Interviewer: The target is ribosomal protein S6 from Lasiosphaeria: MLYEVIGMVRQGNLNEVKELVLIAGKTVLQQGGVIRDIKNWGTFMLPSSASLNQVRHTRAHYFLMRYDASTKTHREVYRELARDPRVIRATGVTLGNNKLETLSKFGPMNWRRMD

The starting nanobody, numbered sequentially like the target, is: QVQLVESGGGLVQAGGSLRLSCAASGNISEILSMGWYRQTPGSQRELVATIGAGLGSGAGNTNYVDSVKGRFTISGDNAKNTVYLQMSSLKPEDTAVYYCNLQDLDVGGITLVQYWGQGTQVTVSS

This is the structural model for those sequences.
């Protein structure tokens, strides 16, 4: 099944984003999945500020990954991202979901005011 | 710049075997996967097989389209950045141009970069 995850990573160290993308990608590939796309969306404001490890964040580095995998693999990817201390938030959706289209429209240019 | 060089295609009778190989060279950052796709005229490029990071055979790092499971085997040589497709029990329906694919993670920009070979023809006669 085709899945998409969006990771919202604490800013300040691009290497942390690289490591998280590699961790997620290797999990997909090691379980017989296929990576379809990886996007670096850069730093944006969060829809609402969030605390991570008692530090308040108003911005995050967004990355996107699309892949074919089993439901089990997708849950593992999501869990790995969601529990990582460098990740402020992770979201996962199936392709063709209206939620997925909405998230894709929040690209680098104007995520805050998209209707 | 990355180049992919395919070899091993050709004409074979139904039931026969071929081994495709693809060697990658150039400025490769971080290989996520390599694989094989195939295309017939008038159709979209179809996934055949992929092998994940490390390129060595390991449990769960390969994927196959259902139509080739049990007949095709993908393997890799990590030291040579080379992937192989062993094709057995070939059918006329396997006739296509086979393209090598490499997925590179550009760690400078955290972007998936895909490279494609020029293709090698596989023709299976009845």
């Amino acid at each position: 099944m085709l899945y998409e995850v969006i990771g919202m990573v604490r800013q300040g160290n691009l290497n942390e984003v690289k490591e998280l993308v590699l961790i997620a990608g290797k999990t997909v590939l090691q379980q017989g999945g296929v990576i379809r796309d990886i996007k670096n969306w850069g730093t944006f404001m969060l829809p609402s500020s969030a605390s991570l490890n008692q530090v308040r964040h108003t911005r995050a580095h967004y990355f996107l990954m699309r892949y074919d995998a089993s439901t089990k693999t997708h849950r593992e990817v999501y869990r790995e991202l969601a529990r990582d201390p460098r990740v402020i938030r992770a979201t996962g959706v199936t392709l063709g979901n209206n939620k997925l289209e909405t998230l894709s429209k929040f690209g680098p240019m104007n995520w805050r005011r998209m209707d | 710049q990355v180049q992919l060089v395919e070899s091993g295609g050709g004409l074979v009778q139904a039931g026969g075997s071929l081994r495709l190989s693809c060697a990658a060279s150039g400025n490769i950052s971080e290989i996520l996967s390599m694989g094989w796709y195939r295309q017939t005229p008038g159709s979209q490029r179809e996934l055949v097989a992929t092998i994940g990071a490390g390129l060595g055979s390991g449990a769960g790092n390969t994927n196959y389209v259902d139509s080739v499971k049990g007949r095709f085997t993908i393997s890799g040589d990590n030291a040579k950045n080379t992937v192989y497709l062993q094709m057995s029990s070939l059918k006329p329906e396997d006739t296509a141009v086979y393209y090598c694919n490499l997925q590179d993670l550009d760690v400078g920009g955290i972007t998936l970069v895909q490279y494609w070979g020029q293709g090698t023809q596989v023709t299976v006669s009845s």

Designer: Every structure and outcome here is a computed prediction, with no binding measurement behind it.

Interviewer: What does G52R do in the binder's CDR2?

Designer: G52 has no lasting contact with the target. The variant is predicted to bind far worse, so the starting design remains the template. It cannot be placed reliably on the target, perhaps because arginine needs room that glycine does not.

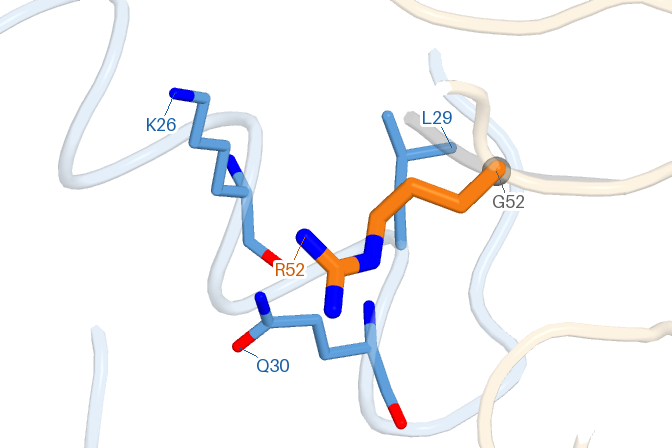
G52R laid onto the earlier pose near target K26, L29 and Q30, with the old residue gray, the new orange and the target's residues blue. Dashes in these pictures mark polar contacts in a single prediction; the text goes by what most predictions agree on, which may be fewer bonds.

Interviewer: What about A53Y/V107T?

Designer: A53, in CDR2, grazes target K26, and the backbone of V107, in CDR3, hydrogen-bonds to target K18. The pair is predicted to boost binding and becomes the template. Neither new residue holds a steady contact, but the pose shifts and binder N61 now rests against target Q30. The gain may come from that repositioning, and neither mutation can be credited alone.

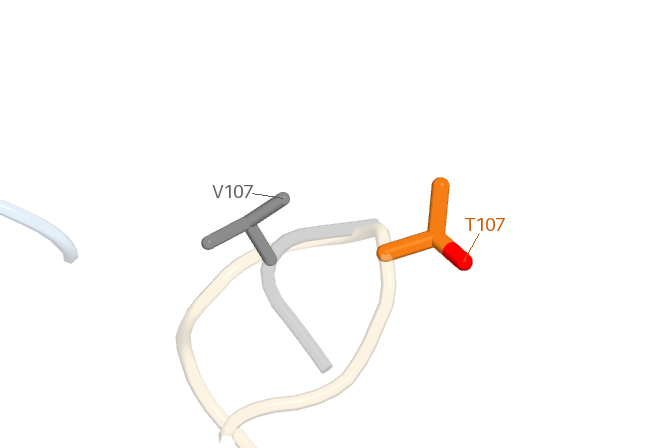
V107T, with the old binder laid onto the new pose and no target residue near enough to draw.

Interviewer: And G108A/L112I, both in CDR3?

Designer: G108 brushes target K18, while L112 lies against target D37 and I38 and shares a backbone hydrogen bond with I38. This is expected to be a much weaker binder. No trustworthy pose emerges. Isoleucine branches next to the backbone and might disturb that pairing, though losing glycine's flexibility could also matter.

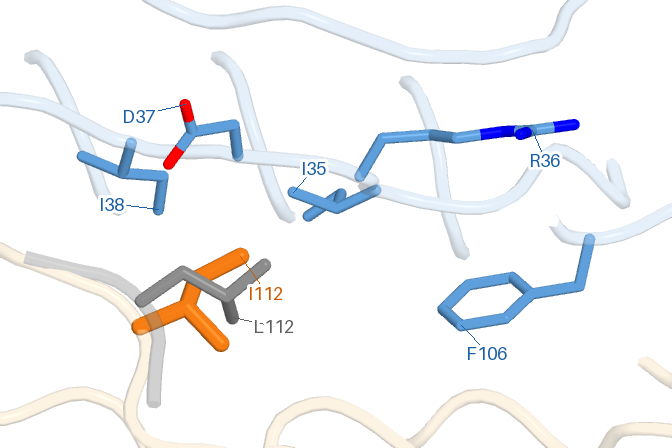
L112I beside target I35, R36, D37 and I38.

Interviewer: How does G54W/L112V fare?

Designer: G54, in CDR2, only skims target K26, and L112 sits on the target strand at D37 and I38. The combination is predicted to be severely damaging. Without a dependable pose, I cannot separate the effect of tryptophan's bulk from that of the shorter, branched valine.

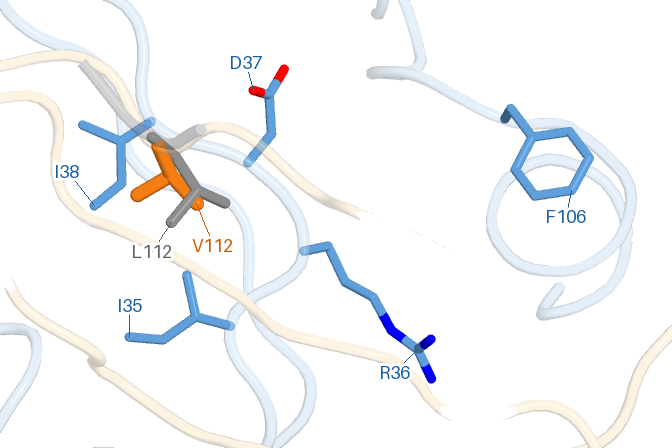
L112V with target residues I35 to I38 and F106.

Interviewer: What happens with E30R/L112M?

Designer: E30, in CDR1, touches target L22, and L112 contacts target D37 and I38. The modelled interface deteriorates sharply. Yet R30 still meets L22, and M112 keeps leucine's contacts and backbone bond while adding target I35 and R36. These contacts do not explain the loss.

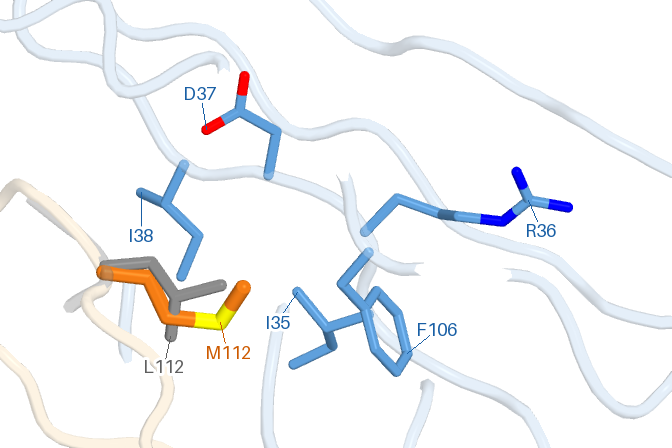
L112M alongside target I35, R36, D37 and I38.

Interviewer: What about G108D alone?

Designer: G108 makes only glancing contact with target K18. The mutation is predicted to be advantageous and joins the template. D108 hydrogen-bonds to target N40, while binder I110 takes over from L105 against target V21. A carboxylate is a good hydrogen-bond acceptor, so the new polar link plausibly supplies the gain.

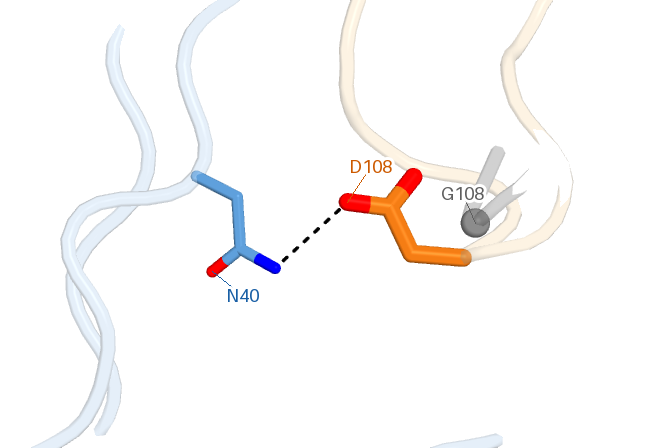
G108D next to target N40.

Interviewer: And T111E, further along CDR3?

Designer: T111 lightly touches target I38 and N40. Glutamate is predicted to be tolerated, with binding about unchanged, and the template keeps threonine. E111 lies against target K39 and hydrogen-bonds to the N40 backbone. Binder D108 and I110 both reach target L14, but give up the N40 bond and the V21 contact respectively, so gains and losses may cancel.

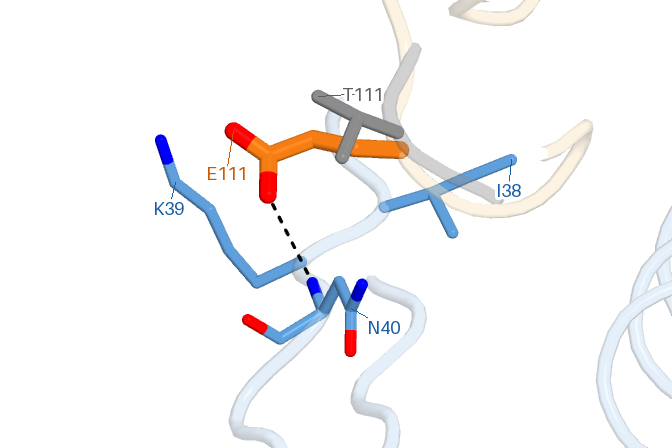
T111E with target I38, K39 and N40.

Interviewer: What does G109D/L112V do?

Designer: G109 grazes target K18 and V21, and L112 pairs with the target strand at I38. The variant is predicted to bind far worse and has no reliable pose. Valine at 112 has now appeared in two heavy losses, which casts suspicion on it, but replacing glycine could also strain the loop.

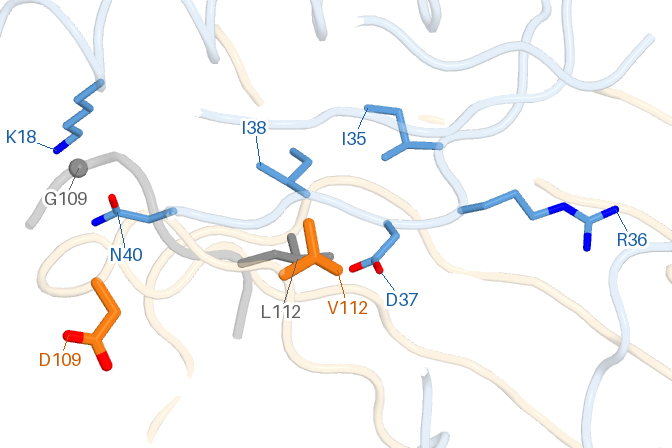
G109D/L112V near target K18, I35 to I38 and N40.

Interviewer: How about two aromatics, T111Y/L112F?

Designer: T111 skims target I38 and N40, and L112 rests on D37 and I38. The pair is predicted to diminish binding. The binder adopts a different pose, with Y111 against target P108 and F112 among target V21, L22, G25, K26, L29, I35, I38 and F106. The backbone bond to I38 is gone, and burying the ring apparently does not compensate for the rearrangement.

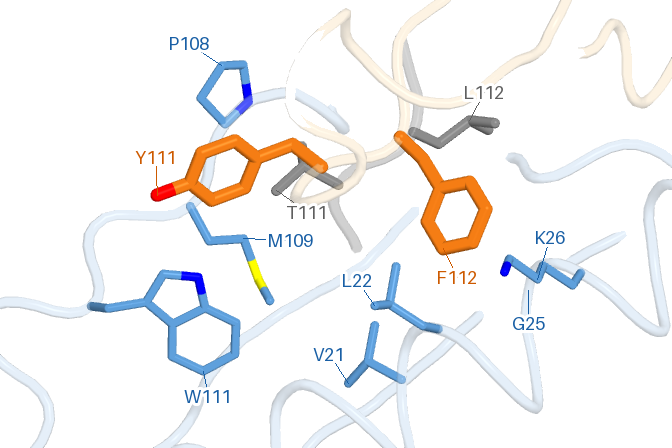
T111Y/L112F, with the old binder laid onto the new pose, near target V21, L22, G25, K26 and P108.

Interviewer: And L105T/L112T?

Designer: These CDR3 leucines cover separate spots, L105 on the target helix at L22 and L112 on the strand at D37 and I38. A much weaker binder is expected. No convincing pose is found, probably because small, polar threonines cannot replace the hydrophobic surface of two leucines.

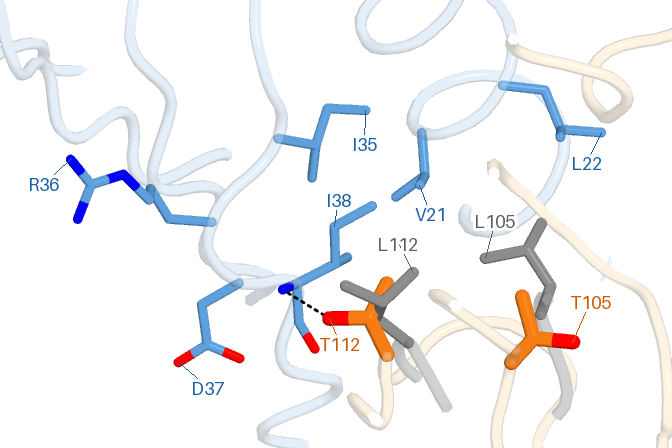
L105T/L112T with target V21, L22 and I35 to I38.

Interviewer: What comes of G56S/Q114N?

Designer: G56, in CDR2, has no persistent target contact, and Q114, in CDR3, just reaches target R36. The modelled interface improves, and both mutations enter the template. The pose shifts, but neither S56 nor N114 steadily touches the target, so the contacts leave the gain unexplained.

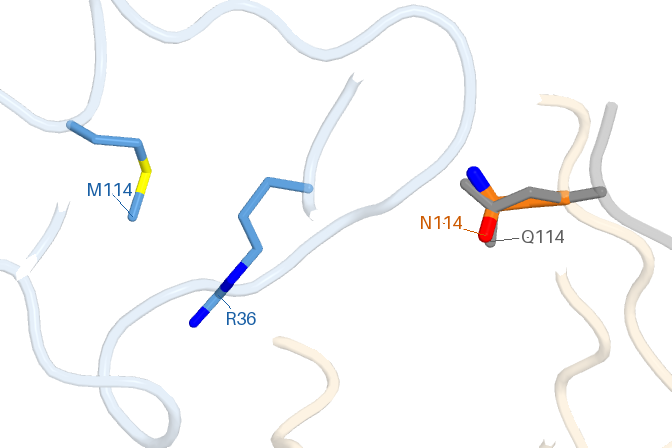
Q114N near target R36 and M114.

Interviewer: What about L105I/L112I?

Designer: L105 meets target L22. In this template, L112 covers target I35, D37 and I38 and retains its backbone bond. The variant is predicted to bind much worse. In a shifted pose, I105 loses steady contact and I112 holds only I38, bond included. Binder G60 also loses its backbone bond to target G32, although binder L32 and N114 pick up target L29 and R36 respectively. Since these substitutions preserve hydrophobicity, shape seems to matter.

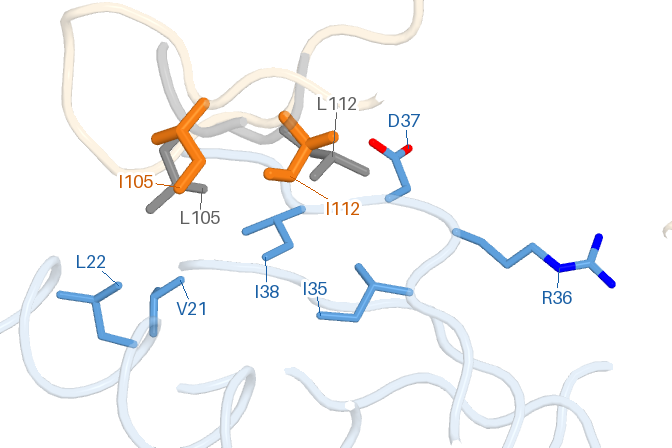
L105I/L112I beside target V21, L22 and I35 to I38.

Interviewer: And L112G by itself?

Designer: That removes the side chain lying across target I35, D37 and I38. It is predicted to diminish binding. G112 keeps the backbone bond to I38 and binder E30 gains contact with target L22, but the leucine's packing is gone, suggesting that it contributes in its own right. The loss is milder than in the pairs containing isoleucine, valine or threonine here, so either their branching or their partner mutations may add a cost.

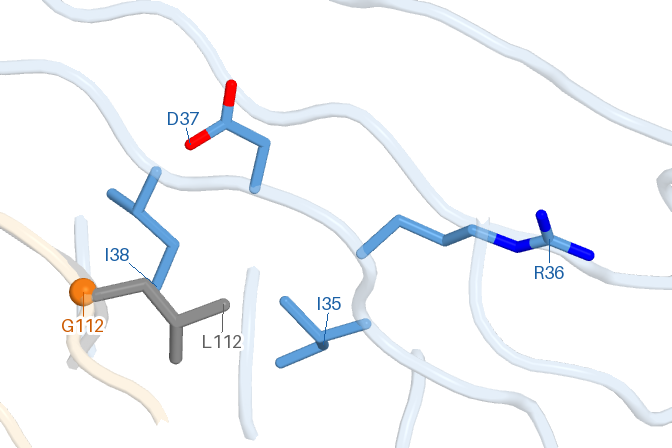
L112G with target I35, R36, D37 and I38.

Interviewer: What does I110L do?

Designer: I110, in CDR3, nestles between V17 and K18 on the target helix and N40 on the strand. The mutation is predicted to be highly damaging. L110 touches the same residues, and binder E30 and L105 gain some packing, but hydrogen bonds vanish from binder G60, D108 and L112 to target G32, N40 and I38 respectively. Isoleucine's shape may seat the binder so that those bonds can form.

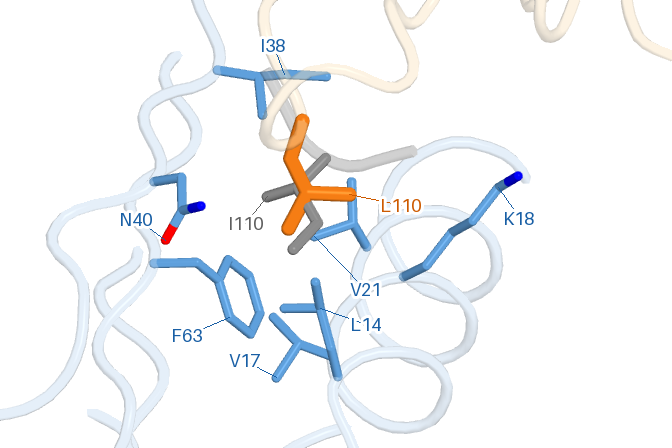
I110L among target L14, V17, K18, V21, I38, N40 and F63.

Interviewer: How does L105F/T111E turn out?

Designer: L105 leans on target L22, and T111 brushes I38 and N40. This is expected to be a weaker binder. F105 spans target V21 and L22, while E111 contacts K39 and N40 and bonds to the N40 backbone. Binder L32 and S33 gain contacts, but framework L47 leaves target V34. Because T111E alone is neutral on an earlier template, the larger ring is the likelier cause.

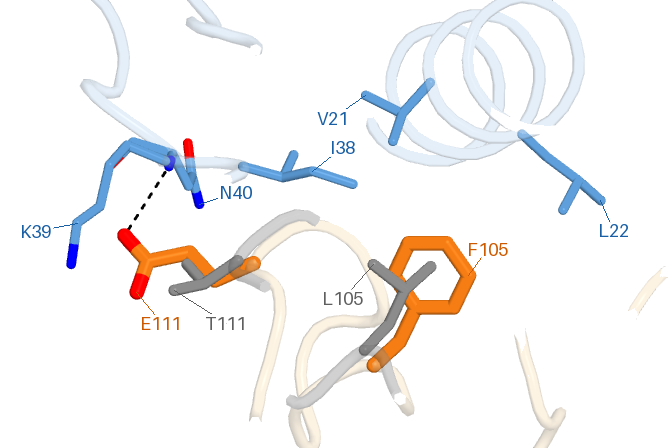
L105F/T111E near target V21, L22, I38, K39 and N40.

Interviewer: And D108R/T111I?

Designer: D108 hydrogen-bonds to target N40, and T111 sits loosely by I38 and N40. The modelled interface deteriorates greatly. R108 merely grazes target L14, I111 grazes I38, and binder L112 loses its backbone bond. New contacts elsewhere, including a bond from the binder's G109 backbone to N40, seem too little to replace the lost hydrogen bonds.

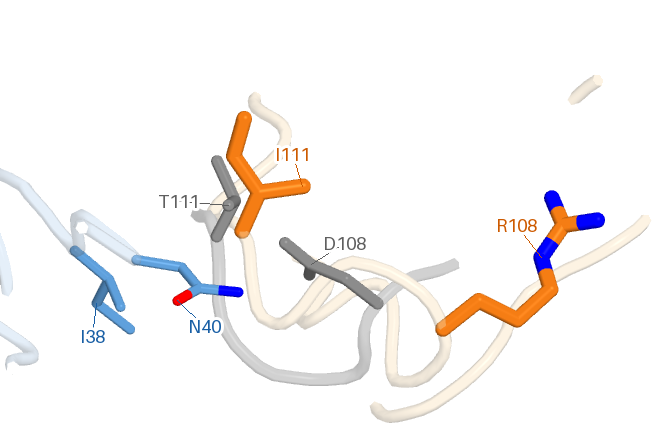
D108R/T111I beside target I38 and N40.

Interviewer: What about I110Y/T111Q?

Designer: I110 fits against target V17, K18 and N40, while T111 hardly touches I38 and N40. The pair is predicted to diminish binding sharply. Y110 trades target V17 for L14, Q111 only skims I38, and binder D108 loses its bond to N40. As with I110L, a differently shaped side chain may unseat the loop, though glutamine could share the blame.

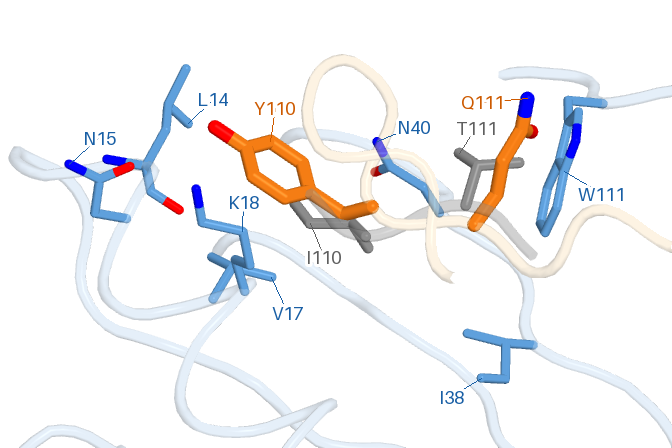
I110Y/T111Q with target L14, V17, K18, I38 and N40.

Interviewer: What happens with D108G/N114Q?

Designer: Both mutations restore starting residues. D108 bonds to target N40, whereas N114 has no stable contact. The variant is predicted to bind far worse, so the template stands. G108 and Q114 only brush target L14 and R36 respectively, and binder I110 adds contact with L14. Losing the N40 bond probably contributes, consistent with the gain from G108D alone, but position 114 may matter too.

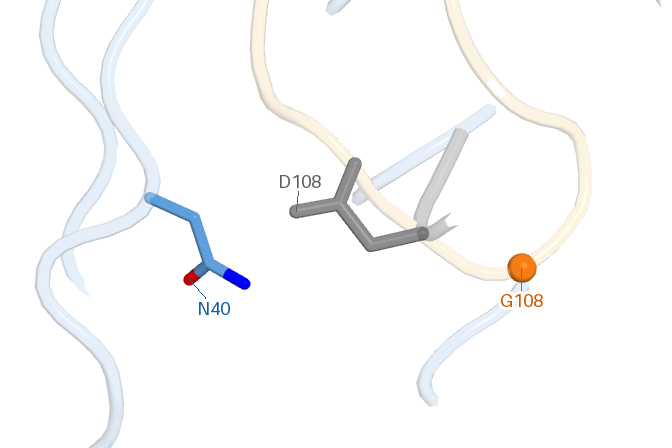
D108G next to target N40.

Interviewer: Which design is best overall?

Designer: The one carrying A53Y/G56S/V107T/G108D/Q114N, which has a confidently modelled interface and is predicted to bind far better than the start: QVQLVESGGGLVQAGGSLRLSCAASGNISEILSMGWYRQTPGSQRELVATIGYGLSSGAGNTNYVDSVKGRFTISGDNAKNTVYLQMSSLKPEDTAVYYCNLQDLDTDGITLVNYWGQGTQVTVSS

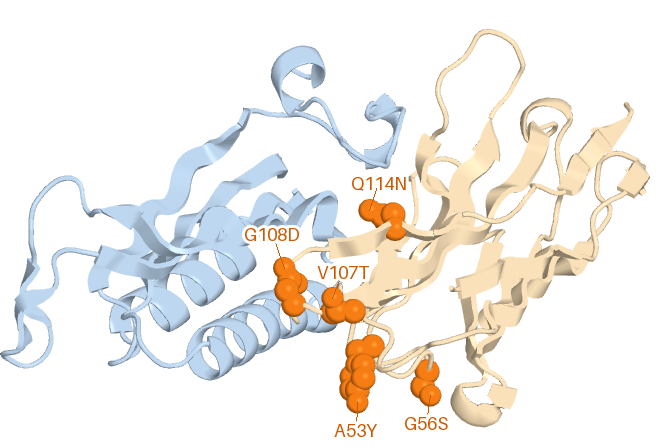
The whole final complex, with the target pale blue, the binder pale orange and side chains that differ from the start as orange spheres.

Interviewer: So what does this target want from a binder?

Designer: The predictions favor a CDR3 that bridges the target's helix and neighboring strand. That means leucine at 105 against target L22, isoleucine at 110 against V17, K18 and N40, and leucine at 112 across I35, D37 and I38, with its backbone bonded to I38. They also favor aspartate at 108, hydrogen-bonded to target N40.

Around that core, binder Q103 bonds to the backbone of target I35, and Y53 rests on target K26. Framework G60 and N63 bond to the backbone of target G32, while L47 and N63 cover target V34. Binder D66 lies near the like-charged target E101, a possible repulsion that no variant tests.

Binder position 111 tolerates glutamate, but the predictions argue against arginine at 52, leucine at 110 and glycine at 112. Less certainly, since the evidence comes from paired mutations, they disfavor replacing L105 or putting side chains that branch next to the backbone at 112. Overall, they favor keeping the shapes of the hydrophobic side chains and the nearby hydrogen bonds over simply adding contacts.